Engineer: A phenylalanine lies in the middle of this mostly helical site, touched by both helices of a 64-residue minibinder. The target is a GntR family transcriptional regulator from Lactobacillaceae.

The target sequence is MQKTINSIPTEELNQLLDDFDKAFADGDWDEYLQVDIHLHRLITHVANRPVLAQFQHIIRSQVDRTRYINANSQTRMARSIVEHKEIIKWIKERNYPEAKKALEYHLQQVYQEVKLNLNNLR

The starting binder is MSRRRRRRRIRRLLLIQLLLVAAYQVAERLAMRIATGDDDEDEVREEERELRRVMRALRRAERQ

Predicted structure:
Amino acid sequence: MQKTINSIPTEELNQLLDDFDKAFADGDWDEYLQVDIHLHRLITHVANRPVLAQFQHIIRSQVDRTRYINANSQTRMARSIVEHKEIIKWIKERNYPEAKKALEYHLQQVYQEVKLNLNNLR
Amino acid sequence: MSRRRRRRRIRRLLLIQLLLVAAYQVAERLAMRIATGDDDEDEVREEERELRRVMRALRRAERQ
Repeated sequence: MQKTINSIPTEELNQLLDDFDKAFADGDWDEYLQVDIHLHRLITHVANRPVLAQFQHIIRSQVDRTRYINANSQTRMARSIVEHKEIIKWIKERNYPEAKKALEYHLQQVYQEVKLNLNNLR
Repeated sequence: MSRRRRRRRIRRLLLIQLLLVAAYQVAERLAMRIATGDDDEDEVREEERELRRVMRALRRAERQ
């Protein structure tokens, strides 16, 4: 079976790494979220499933709403950039088992952090 | 605005964020599974149903 993720050009992955670095250096959470959405869009595009395309439209509509909640955006970016770069690094190296592990770790960290923030709101 | 009303609004926004993160997790796992050729049909179908479920919940929460 063909691995459609191989169709992502290395140059585009390198551009993502540069974009993450720039958004982090700028301290711009909105810029960072746009780069994150771009990474997700690349993977969902090559997977080519209608429900994923539909989800992409929902992500774009929710970006403004999440801006008001993230009181620790610089701290979140500092953790996330390491995690995002690991995912991209393994995709570039065509090491998909490690890329999947890095993605799972990242998603678990994000979920636990949001869950803790909700529990600590009181 | 009262403290109670402000706290309720913030809690609602955090719950929407949690739903968005949950949907993002399902979508990312599904996309990576398919893109890397690890795409068992039953698992893909189950994950697609889960994603649709969370997206409906997001749309419902957004309307409130």

Analyst: Every structure and outcome here comes from computation, with nothing measured. The swaps are all in the binder, and the residues named as contact partners belong to the target.

Engineer: The first candidate changes leucine 58 to isoleucine in helix 2, where the leucine only grazes target Ile58. What happens?

Analyst: The swap is predicted to be tolerated, without a gain, so it is not kept. The isoleucine finds no lasting contact, which suggests a peripheral position.

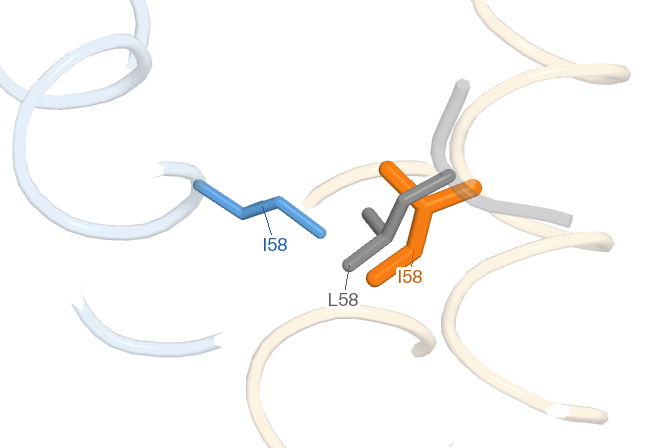
Leucine 58 to isoleucine near target Ile58, with the old side chain gray, the new one orange and the target blue. Dashes in these pictures mark polar contacts in a single prediction; some don't hold up in repeat predictions, and the text doesn't count them.

Engineer: What about isoleucine 34 to arginine in helix 1? The isoleucine rests against target Ala47 and Arg49.

Analyst: Predicted affinity is lower, so isoleucine stays. The arginine hydrogen-bonds to Gln2 but brings its positive charge near Arg49. Repulsion and lost nonpolar packing probably outweigh the new bond.

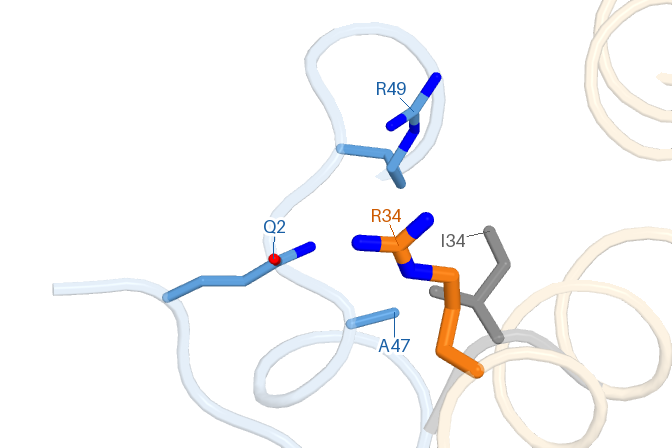
Isoleucine 34 to arginine, with target Gln2, Ala47 and Arg49.

Engineer: And arginine 7 to lysine? Early in helix 1, this arginine has no consistent partner.

Analyst: Predicted affinity is about the same, and the starting design stands. The lysine hydrogen-bonds to the backbone of Leu121, apparently adding little at this edge of the site.

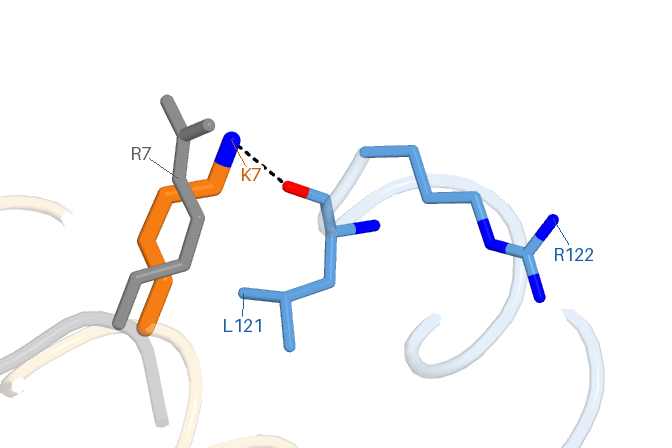
Arginine 7 to lysine, with target Leu121 and Arg122.

Engineer: Next is tyrosine 24 to phenylalanine in helix 1. The tyrosine hydrogen-bonds to target Asp36 and lies against His40, Phe55 and Leu107.

Analyst: That is predicted to be tolerated, though it is not adopted. The ring keeps its packing partners, while the hydrogen bond goes with the hydroxyl, so that bond seems dispensable.

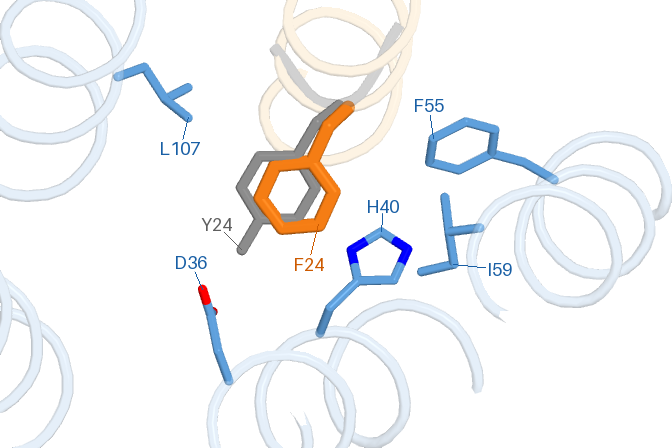
Tyrosine 24 to phenylalanine among target Asp36, His40, Phe55 and Leu107.

Engineer: How does alanine 35 to leucine fare? Near the end of helix 1, the alanine touches target Ile5 and makes backbone-to-backbone hydrogen bonds with Thr4 and Ile5.

Analyst: It is predicted to be advantageous, giving the best design so far. The leucine trades those contacts for packing against Val46 and Tyr96, plausibly burying nonpolar surface that alanine cannot reach. Contacts also shift along helix 1, so the cause may not be purely local.

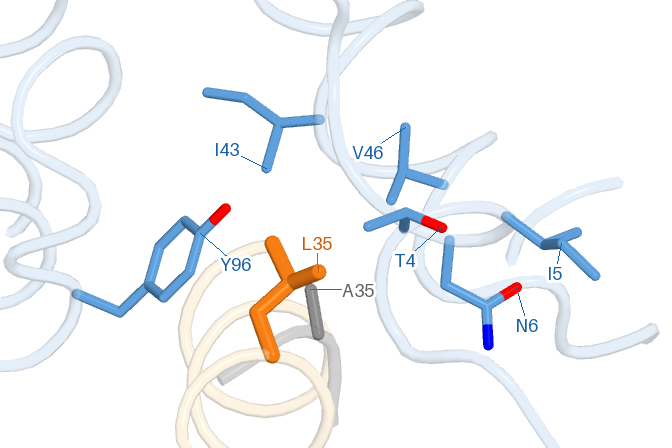
Alanine 35 to leucine, with target Thr4, Ile5, Val46 and Tyr96.

Engineer: On that design, a candidate combines leucine 15 to phenylalanine, glutamine 25 to arginine and glutamate 48 to leucine. In helix 1, Leu15 touches target Leu118, while Gln25 touches Leu107 and hydrogen-bonds to Gln108. In helix 2, Glu48 meets Val51 and forms a salt bridge with Arg49.

Analyst: The combination is predicted to be damaging and is dropped. Phe15 has no stable partner, Arg25 keeps Leu107 but exchanges its hydrogen bond for a salt bridge with Glu104, and Leu48 keeps only Val51. Losing the pairing with Arg49 may matter, but no single swap can be blamed.

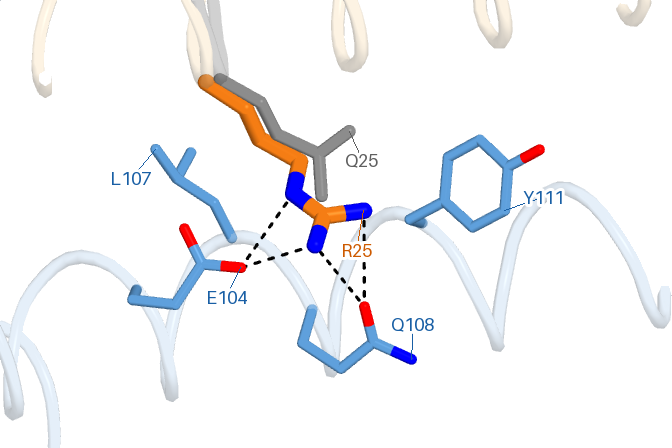
Glutamine 25 to arginine, with target Glu104, Leu107 and Gln108.

Engineer: What about alanine 23 to glycine, where helix 1 sits against target Phe55?

Analyst: Predicted affinity is higher, and Gly23 is carried forward with Leu35. The glycine hardly reaches Phe55, while binder Met32 gains contact with Tyr96. Glycine usually destabilizes a helix, and the contacts do not clearly explain the gain. Removing the methyl group may let the helix settle differently.

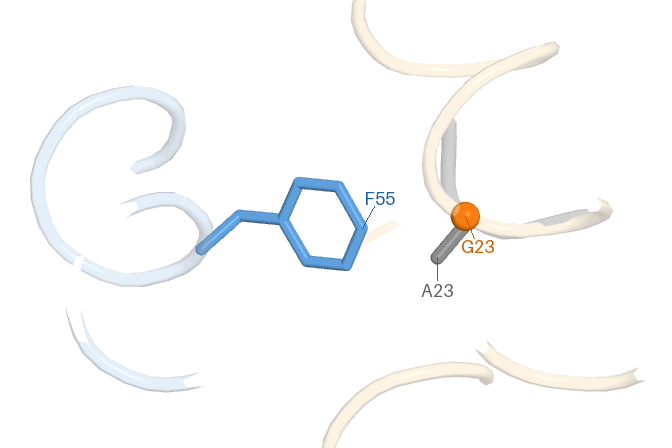
Alanine 23 to glycine beside target Phe55.

Engineer: Now take tyrosine 24 to lysine, methionine 32 to phenylalanine and glutamate 62 to alanine. Tyr24 currently touches target His40, Phe55, Ile59 and Leu107, and Met32 touches Tyr96, Lys100 and Leu103. In helix 2, Glu62 hydrogen-bonds to target Gln62 and forms a salt bridge with Arg65.

Analyst: Together they are predicted to be advantageous, and all enter the best design so far. Lys24 keeps the packing and adds a salt bridge with Asp36. Phe32 retains the methionine's partners and adds Ile43 and Ala99. Ala62 gives up the glutamate's interactions for a backbone hydrogen bond to Arg65. Fuller packing or charge pairing could contribute, but their effects are not separated.

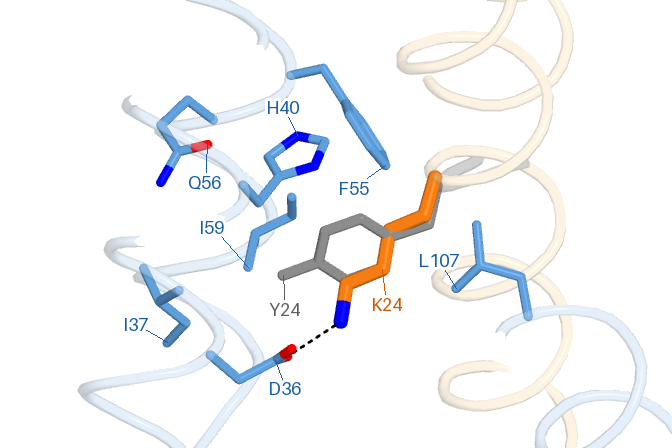
Tyrosine 24 to lysine among target Asp36, His40, Phe55, Ile59 and Leu107.

Engineer: What does leucine 13 to aspartate do? This helix 1 leucine leans on target Arg65 and Ile69.

Analyst: It leaves predicted affinity much as it is, and leucine stays. The aspartate still touches Arg65 and forms a salt bridge with it, perhaps offsetting the lost contact with Ile69.

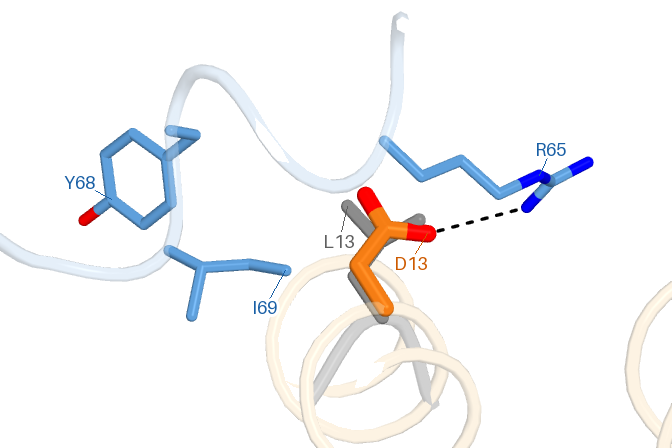
Leucine 13 to aspartate, with target Arg65, Tyr68 and Ile69.

Engineer: And leucine 51 to methionine, where helix 2 covers target Val51 and Phe55?

Analyst: The swap is predicted to be tolerated but is not kept. Methionine covers the same residues, so either nonpolar side chain seems to suit this patch.

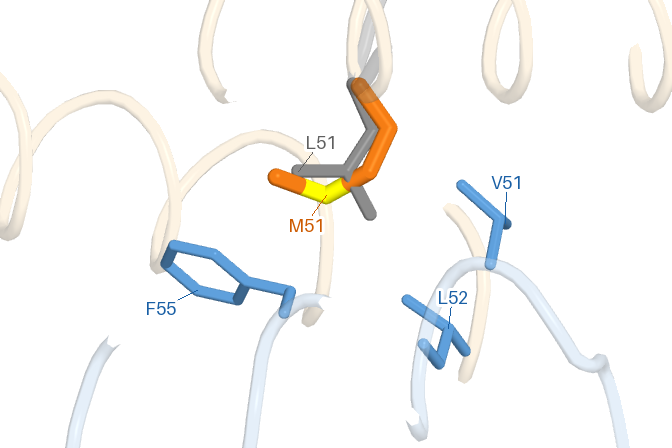
Leucine 51 to methionine, with target Val51, Leu52 and Phe55.

Engineer: Consider arginine 7 to tryptophan. The arginine now touches target Leu121 and Arg122, hydrogen-bonding to the latter's backbone.

Analyst: Predicted affinity hardly moves, so arginine remains. Tryptophan lies against Leu121 and bonds to its backbone instead. As with lysine, this target loop seems undemanding about the side chain here.

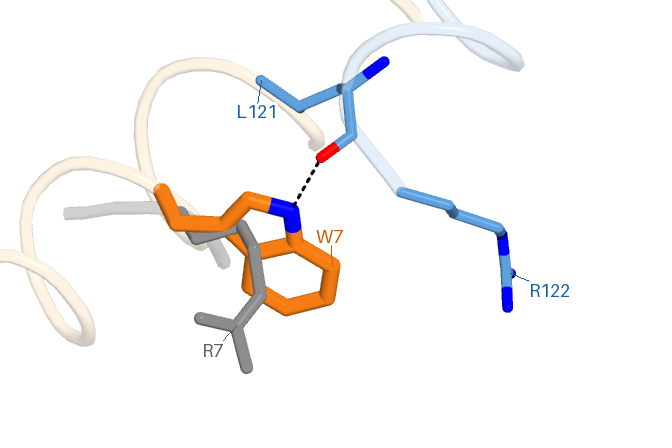
Arginine 7 to tryptophan, with target Leu121 and Arg122.

Engineer: Another candidate has arginine 11 to lysine, leucine 20 to glycine and leucine 51 to proline. In helix 1, Arg11 touches target Leu118 and Leu121, and Leu20 touches Ile59 and Gln62. Leu51 sits on Val51 and Phe55.

Analyst: Predicted affinity is far lower, and the set is discarded. Lys11 keeps the arginine's partners, but Gly20 only skims Ile59, and Pro51 scarcely reaches Val51 and Phe55. Lost hydrophobic packing and a proline-distorted helix are plausible causes, though neither is isolated.

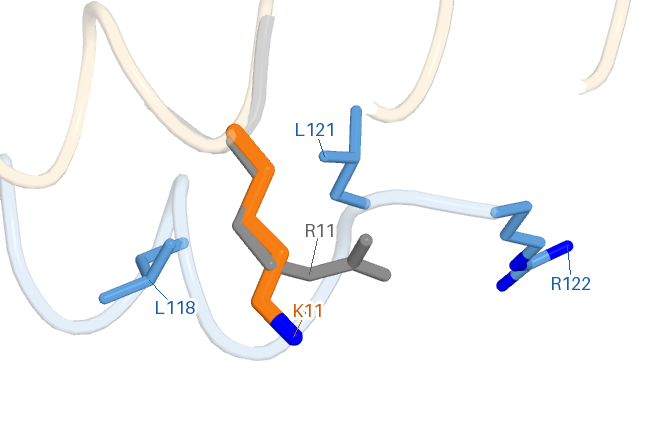
Arginine 11 to lysine, with target Leu118, Leu121 and Arg122.

Engineer: How about isoleucine 16 to valine, where helix 1 meets target Gln62?

Analyst: That is predicted to be tolerated, with no reason to keep it. The valine touches Thr66 instead, apparently an even exchange.

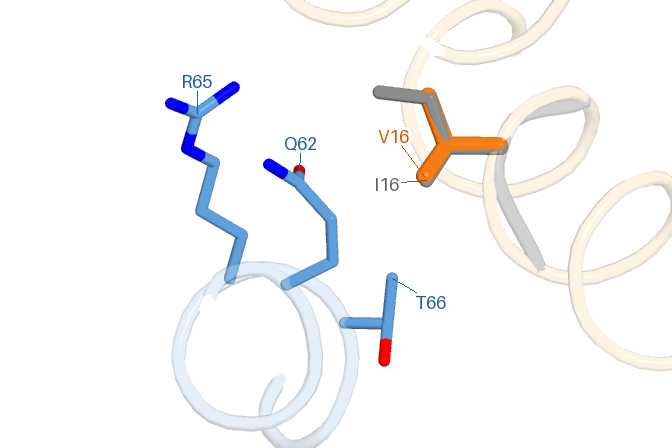
Isoleucine 16 to valine, with target Gln62, Arg65 and Thr66.

Engineer: And leucine 14 to tryptophan? This helix 1 leucine nestles among target Ile69, Asn117 and Leu118.

Analyst: Predicted affinity is similar, so leucine stays. The larger side chain adds Val114 and Leu121, while contacts elsewhere come and go. Touching more of the target need not improve a prediction.

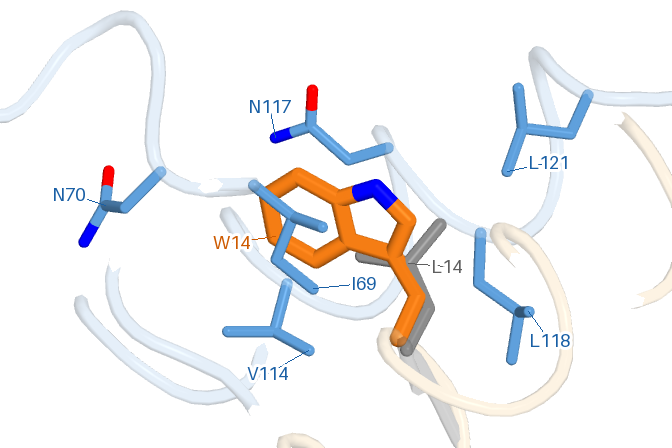
Leucine 14 to tryptophan among target Ile69, Val114, Asn117, Leu118 and Leu121.

Engineer: What follows from arginine 29 to lysine, where helix 1 just brushes target Lys100?

Analyst: The predicted effect is neutral, and the swap is left out. Lysine has no persistent partner, so there is probably little at stake.

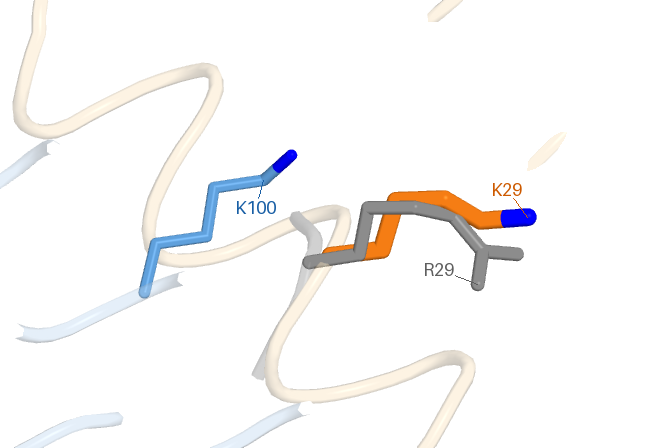
Arginine 29 to lysine near target Lys100.

Engineer: Next come leucine 13 to aspartate, glutamine 17 to alanine and threonine 36 to aspartate, together in helix 1. Leu13 touches target Arg65 and Ile69, Gln17 touches Thr66 and Val114, and Thr36 touches Tyr96.

Analyst: The set is predicted to be tolerated, leaving the best design so far unchanged. Asp13 keeps the leucine's partners, this time without a salt bridge. Ala17 keeps only Thr66, and the binder's Asp36 touches Tyr96 and Pro97. These positions may be permissive, or their effects may cancel.

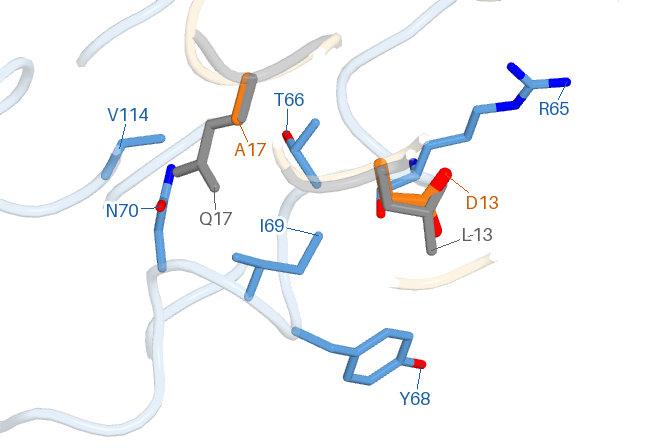
Glutamine 17 to alanine and leucine 13 to aspartate, with target Arg65, Thr66, Ile69 and Val114.

Engineer: What about arginine 12 to methionine? This helix 1 arginine sits near target Arg65, which is also positive.

Analyst: Predicted affinity stays level, and arginine is retained. Methionine removes the like-charge pairing but makes no steady contact, suggesting that the repulsion costs little.

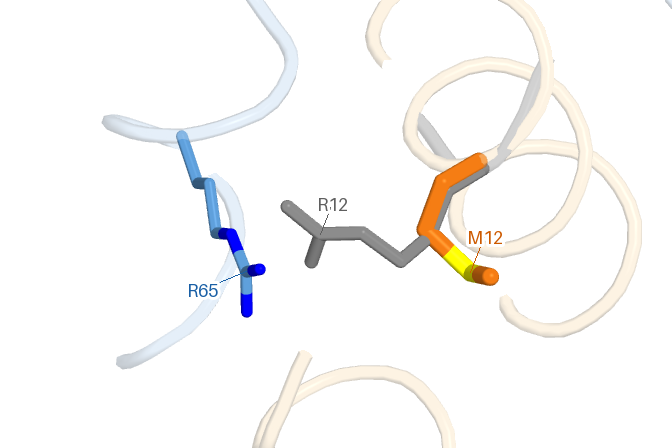
Arginine 12 to methionine near target Arg65.

Engineer: And valine 44 to glycine, where helix 2 lightly touches target Arg49?

Analyst: It is predicted to be tolerated but is not taken up. Glycine loses that faint contact, which probably contributes little.

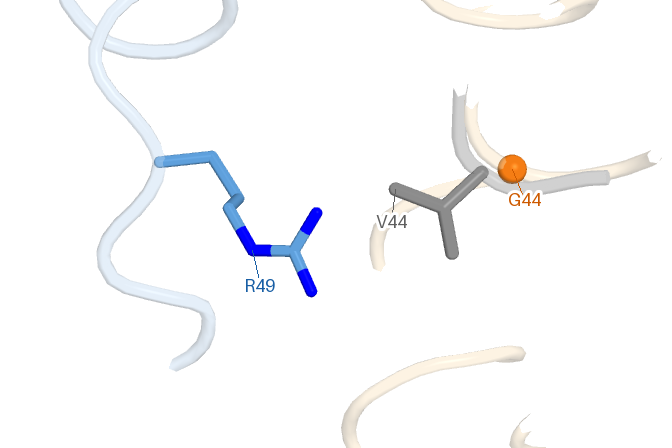
Valine 44 to glycine near target Arg49.

Engineer: How does lysine 24 to glutamine fare? The lysine forms a salt bridge with target Asp36 and lies against His40, Phe55, Ile59 and Leu107.

Analyst: Predicted affinity is essentially unchanged, and lysine stays. Glutamine loses Asp36 and Ile59, keeps the other packing and hydrogen-bonds to His40. The salt bridge therefore looks replaceable, and it cannot be assumed to explain the earlier combined gain.

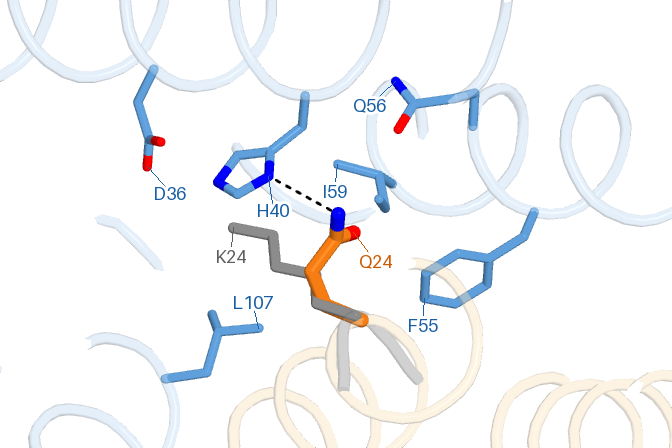
Lysine 24 to glutamine among target Asp36, His40, Phe55, Ile59 and Leu107.

Engineer: Which design is best overall?

Analyst: The one carrying alanine 23 to glycine, tyrosine 24 to lysine, methionine 32 to phenylalanine, alanine 35 to leucine and glutamate 62 to alanine. Its predicted affinity is far higher than the starting binder's, and its interface is modelled with confidence.

Its sequence is MSRRRRRRRIRRLLLIQLLLVAGKQVAERLAFRILTGDDDEDEVREEERELRRVMRALRRAARQ

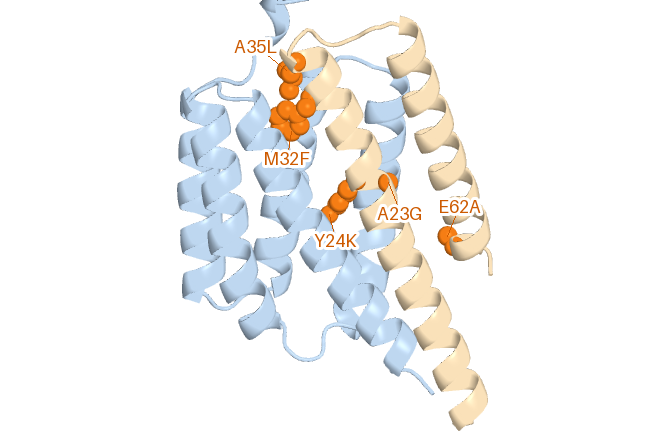
The final complex, with the target pale blue, the binder pale orange and side chains that differ from the start as orange spheres.

Engineer: So what does this target want from a binder?

Analyst: The predictions favor a largely nonpolar face along helix 1, supported by helix 2 near target Phe55. The clearest individual preferences are leucine at binder position 35, against Val46, and glycine at 23, beside Phe55. Phenylalanine at 32 fits among Ile43, Tyr96 and Leu103, though its support comes from a combination. Position 24 accepts aromatic or long polar side chains that lie against His40, Phe55 and Leu107, and position 51 takes leucine or methionine.

They also favor keeping isoleucine at 34 and avoiding arginine there, next to target Arg49. On the less direct evidence of combined swaps, they favor retaining binder Leu15, Leu20, Gln25 and Glu48, and avoiding proline at 51. Extra bulk at 7 or 14, or a salt bridge from 13, brings no predicted gain.